User: Which surface does this antibody Fv cover on its target, a DUF982 domain-containing protein from Hyphomicrobiales?

Target: MDPGPWNECVPVRMPDDPQIHMVSNTRQAVELLTKRWPVSHGQAYQAAIDICMAVLERESPAYVARVAFVAAAKEAQVNIVS

Starting binder: VH: QVQLVQSGAEVKKPGASVKVSCKASGYTLTHQSVEWVRQAPRQGLEWMGEIYFMVGRVRLNQKFKDRVTMTRDTSTSTVYMELSSLRSEDTAVYYCARDTFETGMDYWGQGTLVTVSS VL: DIVMTQTPLSLSVTPGQPASISCRSSQSLLESWGQNRLYWYLHKPGQPPQLLIYEASNRFSGVPDRFSGSGSGTDFTLKISRVEAEDVGVYYCMQSLAGPPTFGGGTKVEIK

Expert: It covers a mostly helical face, with the strand residues H21 and M22 at one edge. Charged R27, E31, K35, R36 and D50 accompany a largely nonpolar patch of V30, T34, Y45, I49 and M53. Target residues have no prefix, while H: and L: mark the binder's heavy and light chains, each numbered sequentially. Every structure and binding effect described here is computed, not measured.

User: Rank H:D99E plus L:W33T against the starting sequence: which binds more strongly?

Expert: The starting sequence, by a wide predicted margin, so it remains the parent sequence. H:D99 forms a salt bridge with K35, and L:W33 lies against H21, V23, Q28 and L32. The variant cannot be placed reliably, leaving each mutation's share unclear.

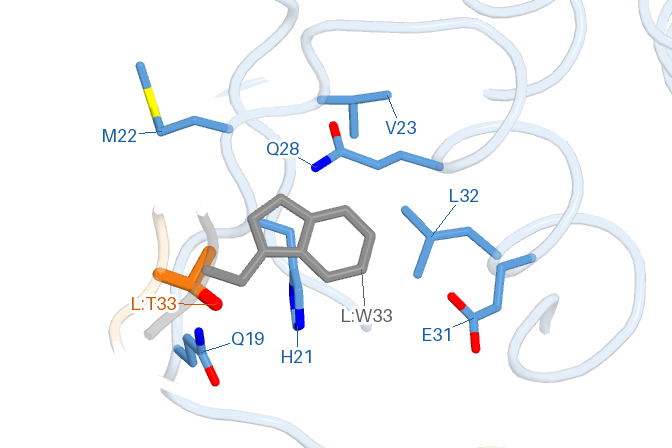
L:W33T is overlaid on the parent pose near H21, V23 and Q28, with the old side chain gray, the new one orange and target residues blue. Only one of the repeated predictions is pictured each time, with dashes for its possible hydrogen bonds; the text goes by what most predictions agree on, which may be fewer bonds.

User: Is the design with H:S33Y and H:E102T a poorer binder than the parent sequence?

Expert: Yes, it is predicted to be much poorer, with no dependable pose. Threonine cannot reproduce the salt bridge from H:E102 to R36, and tyrosine may crowd the spot where H:S33 grazes K35.

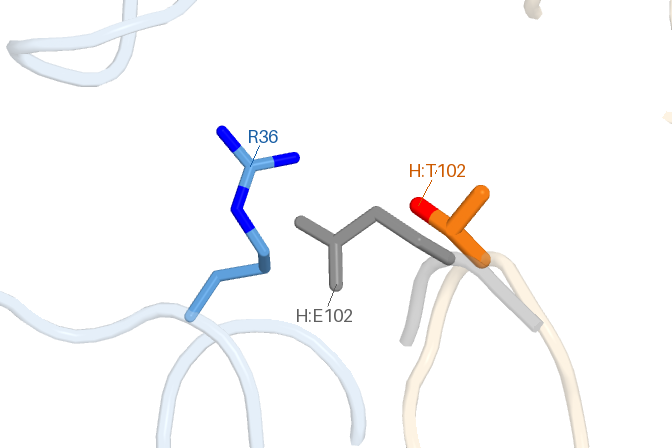
H:E102T is overlaid on the parent pose beside R36.

User: What consequence do H:S33T and H:F101S have for binding?

Expert: Predicted binding becomes far weaker, and the pose uncertain. H:F101 in CDR-H3 rests against E31, L32, K35 and R36. Serine probably leaves that surface uncovered, though the added methyl of H:T33 could also contribute.

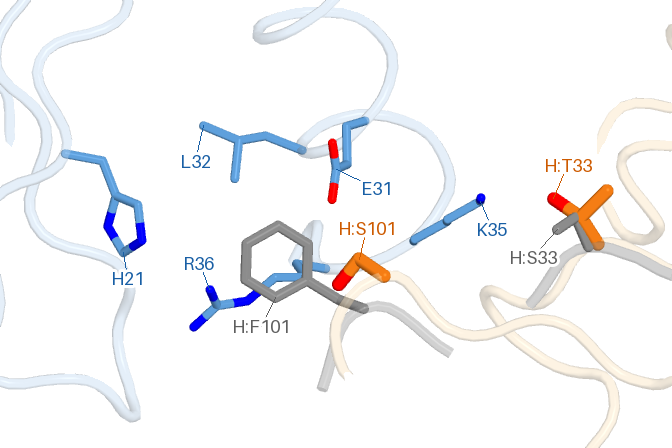
H:F101S and H:S33T are shown with E31, L32, K35 and R36.

User: We are deciding what to keep, so should H:M54I with H:V58I bind worse than the parent sequence?

Expert: No, it is expected to bind better, and both mutations carry forward. H:I54 touches S40 as methionine does, while H:I58 brushes M53 and E57 where valine has no steady contact. Elsewhere, H:S33 gains a hydrogen bond to K35, and L:S32 replaces L:W33 in bonding to the M22 backbone. The isoleucines may seat CDR-H2 better, but neither is tested alone.

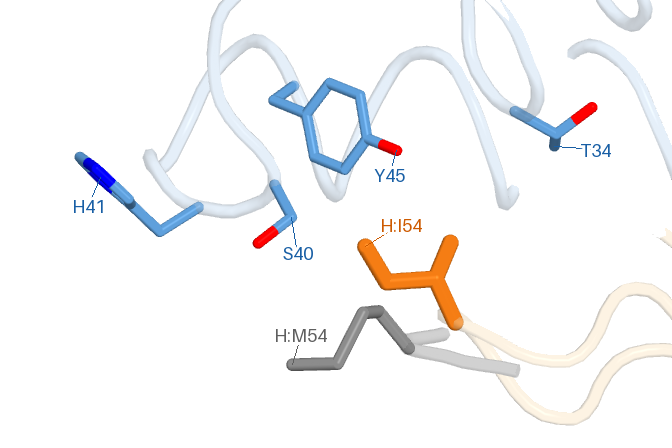
H:M54I is shown with T34, S40, H41 and Y45.

User: Imagine the new parent sequence with only H:R57Y and L:S32F added. How would its affinity compare?

Expert: Its predicted affinity is much lower, and no trustworthy pose emerges. H:R57 pairs with D50 and leans on M53, and tyrosine lacks its charge. Phenylalanine also removes the hydroxyl of L:S32, a residue that hydrogen-bonds to M22 and Q28.

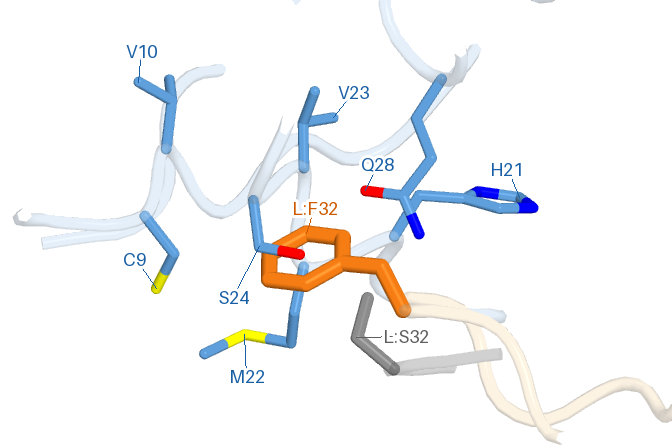
L:S32F is overlaid on the parent pose near M22, S24 and Q28.

User: Is binding worse or better with H:D99Y and H:F101H?

Expert: Far worse in the prediction, which gives no reliable placement. Tyrosine removes the charge facing K35, and the more polar histidine may cover H21, L32 and their neighbors less well than phenylalanine.

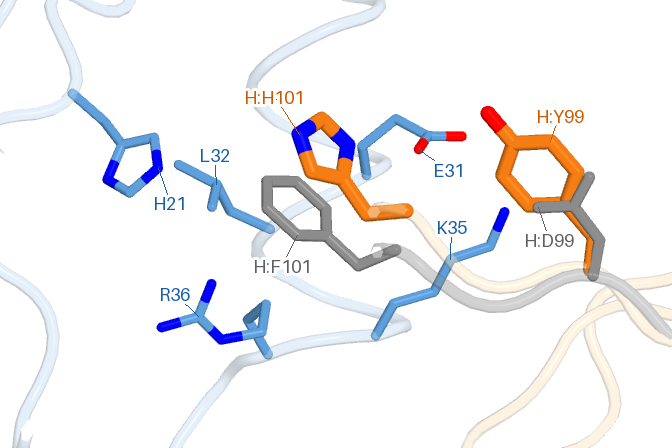
H:F101H and H:D99Y are overlaid on the parent pose near H21, L32 and K35.

User: Which ranks higher, the parent sequence or the design with H:R57E and L:S32F?

Expert: The parent sequence is predicted to bind far more strongly. The variant's pose is unresolved, but glutamate would plausibly repel D50, which arginine attracts. L:S32F again accompanies the arginine's loss, so their costs cannot be separated.

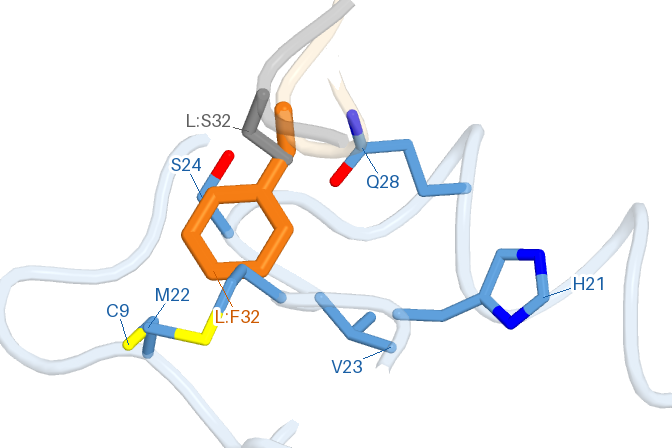
L:S32F is overlaid on the parent pose beside H21, M22 and Q28.

User: Do H:Y52F and L:W33D make a poorer binder?

Expert: No, a better one by prediction, and both join the parent sequence. H:F52 keeps the tyrosine's contacts with V30, T34 and M53, suggesting that this patch needs no hydroxyl. L:D33 only skims M22 and Q28, giving up the tryptophan's broad packing. Nearby, L:E31 gains a hydrogen bond to N25, L:S32 switches to S24, and L:R37 loses its salt bridge to target E31. The tryptophan thus appears dispensable here, although either mutation could supply the gain.

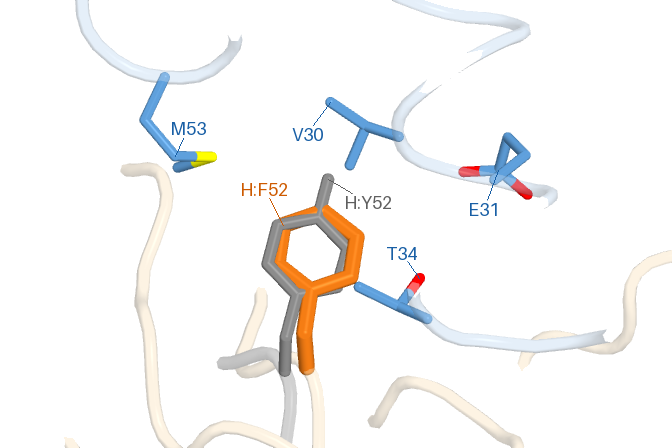
H:Y52F is shown with V30, T34 and M53.

User: What do H:F52N and H:V55S do to binding?

Expert: Modelled binding becomes much weaker, without a settled pose. H:F52 covers V30, T34 and M53, and H:V55 meets Y45 and I49. Smaller polar side chains probably match this greasy surface poorly.

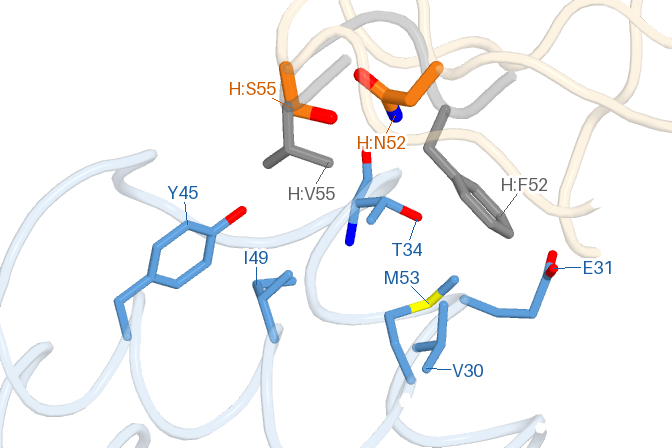
H:F52N and H:V55S are overlaid on the parent pose near V30, Y45, I49 and M53.

User: For our shortlist, should H:R57F with L:E31D bind worse than the parent sequence?

Expert: Yes, it is expected to bind far worse. H:F57 still touches M53 but has no salt bridge to D50, while H:I54 loses T34 and H:V55 loses I49. L:D31 gives up packing against Q28 yet keeps the glutamate's bonds to N25, Q28 and R27. The missing arginine therefore seems the likelier cause, though it is not isolated.

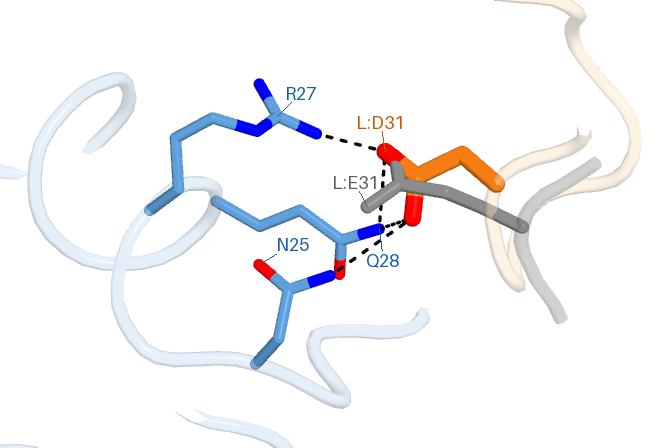
L:E31D is shown with N25, R27 and Q28.

User: Suppose a design differs only by H:I54R and L:E31S. How does its affinity compare?

Expert: Computed affinity is much lower, and the binder sits differently. H:R54 pairs with E57, away from the isoleucine's partners T34 and S40. L:S31 merely grazes P5, with the bonds to N25, R27 and Q28 gone. The new salt bridge apparently cannot repay those losses.

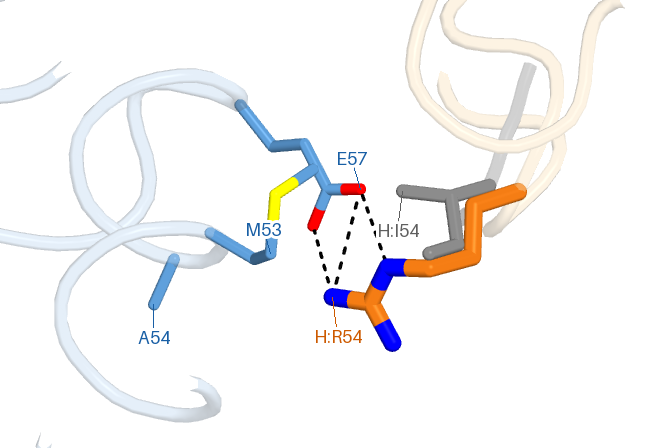
H:I54R is shown near M53, A54 and E57, with the parent binder overlaid on the new pose.

User: With H:H31K and L:P101Y, is binding worse or better?

Expert: Better, as predicted, and both mutations carry forward. H:K31 keeps the histidine's contact with K35 and adds a hydrogen bond to the W37 backbone, perhaps thanks to its longer reach. L:Y101 lightly touches R27, whereas proline has no steady contact. H:W47 also gains contact with M1, and H:R59 with L56. The credit belongs to the pair.

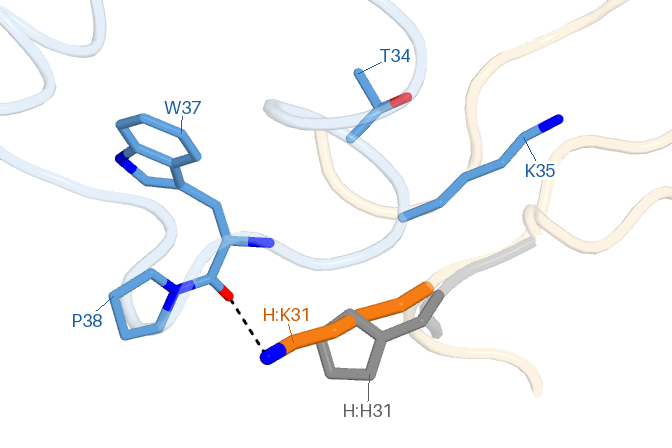
H:H31K is shown with K35, W37 and P38.

User: Rank H:R59W plus L:G99L against this parent sequence: which binds more strongly?

Expert: The parent sequence, by a large computed margin. H:W59 adds R27 and V30 to the arginine's contacts with M53 and L56, and L:L99 packs against M1 while keeping the backbone hydrogen bond. However, L:E31 loses its salt bridge to R27. That may outweigh the extra packing, but the contacts do not fully explain so large a drop.

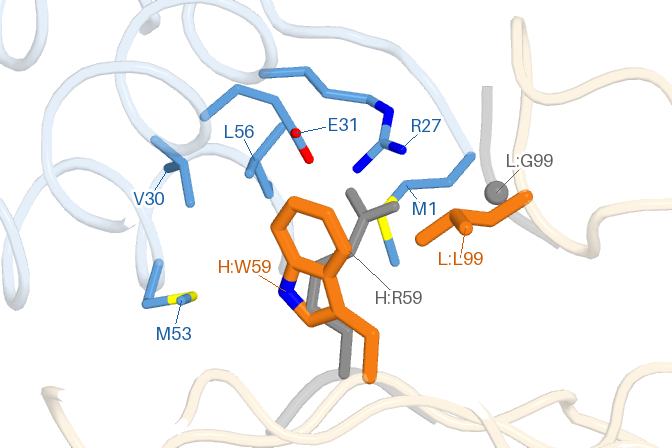
H:R59W and L:G99L are shown with M1, R27, V30, M53 and L56.

User: Is the H:D99I and H:F101A design a poorer binder?

Expert: Yes, far poorer in the prediction, with no credible pose. Isoleucine cannot form the salt bridge to K35, and alanine removes the ring lying against H21, L32 and R36. CDR-H3 probably loses both charge pairing and fit.

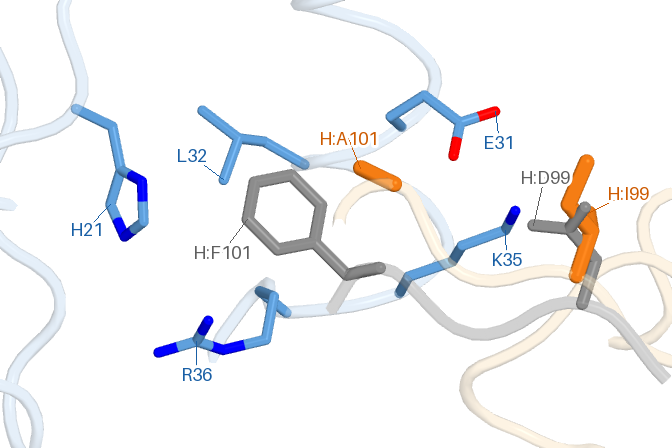
H:F101A and H:D99I are overlaid on the parent pose near L32, K35 and R36.

User: What effect do H:F52S and H:R57N have?

Expert: Predicted binding weakens greatly, and the placement is doubtful. Both parent residues touch M53, and H:R57 also pairs with D50. The short, neutral replacements likely preserve neither role.

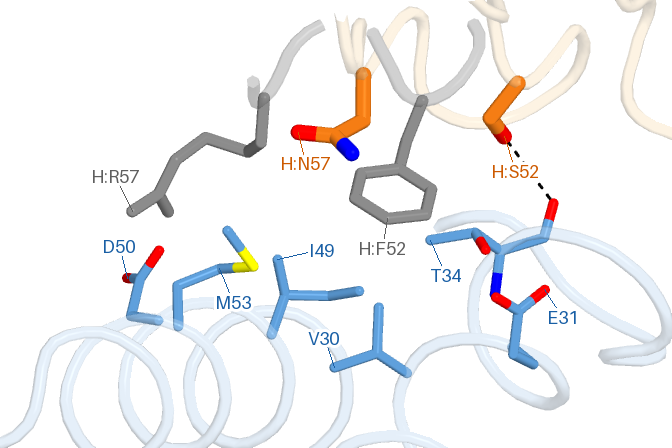
H:R57N and H:F52S are shown with V30, T34, D50 and M53.

User: In choosing what to keep, should we expect H:T100W with L:D33L to bind worse?

Expert: Yes, it is predicted to bind much worse. H:T100 only brushes K35, and L:D33 only brushes M22 and Q28, so lost contacts explain little. Tryptophan might distort CDR-H3, but without a reliable pose that is conjecture.

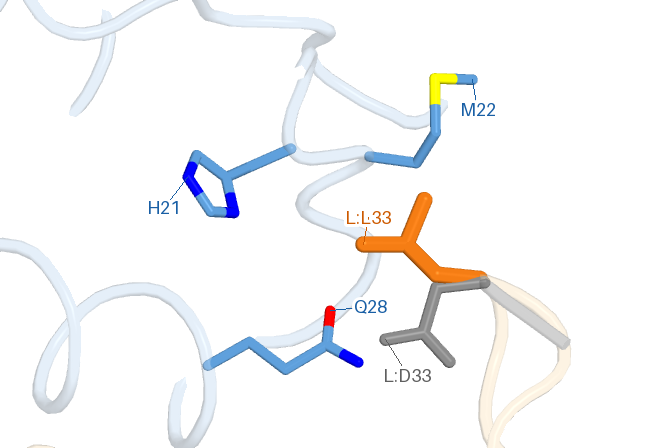
L:D33L is overlaid on the parent pose near H21, M22 and Q28.

User: Imagine changing only H:R59K and H:D99R. How would affinity compare?

Expert: Modelled affinity is far lower, and no convincing pose results. H:R99 would put a positive charge by K35 in place of a salt bridge, a plausible source of repulsion. H:K59 keeps its charge but may fit M53 and L56 differently.

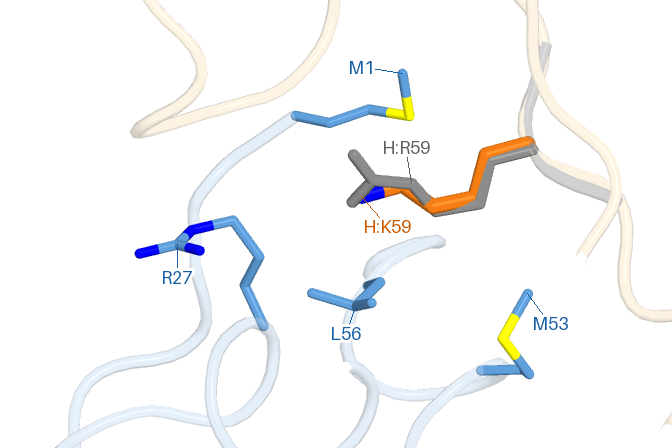
H:R59K is overlaid on the parent pose near R27, M53 and L56.

User: Which design is best overall, and what does this target want from a binder?

Expert: The best carries H:H31K, H:Y52F, H:M54I, H:V58I, L:W33D and L:P101Y. It is predicted to bind far better than the start, with a confidently modelled interface.

Its sequence: VH: QVQLVQSGAEVKKPGASVKVSCKASGYTLTKQSVEWVRQAPRQGLEWMGEIFFIVGRIRLNQKFKDRVTMTRDTSTSTVYMELSSLRSEDTAVYYCARDTFETGMDYWGQGTLVTVSS VL: DIVMTQTPLSLSVTPGQPASISCRSSQSLLESDGQNRLYWYLHKPGQPPQLLIYEASNRFSGVPDRFSGSGSGTDFTLKISRVEAEDVGVYYCMQSLAGPYTFGGGTKVEIK

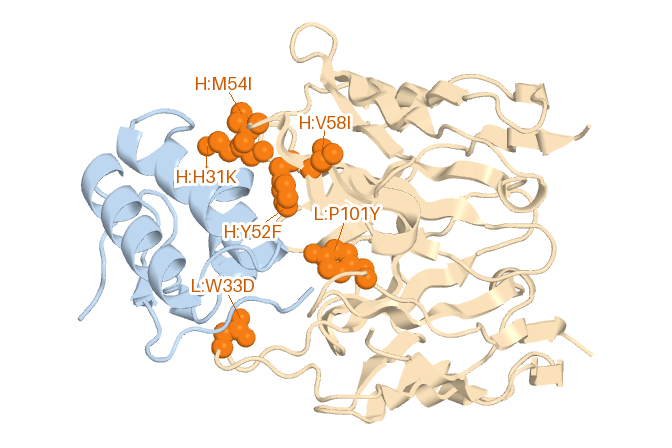
The whole complex is shown with the target pale blue, the binder pale orange and side chains that differ from the start as orange spheres.

The predictions favor acidic side chains facing the target's basic ones: H:D99 at K35, H:E102 at R36 and L:E31 at R27. They also favor H:R57 opposite D50, aromatic rings at H:F52 and H:F101, and branched nonpolar side chains at H:I54 and H:V55. H:K31 offers a hydrogen bond to the W37 backbone, while the small, polar L:D33 can stand in for tryptophan.

They disfavor designs that remove or reverse those paired charges, shrink the heavy-chain rings, or add bulk at the expense of a salt bridge. Because every design changes two residues together, these preferences are inferences, best supported at H:R57, H:D99 and H:F101, where several different replacements all accompany large predicted losses.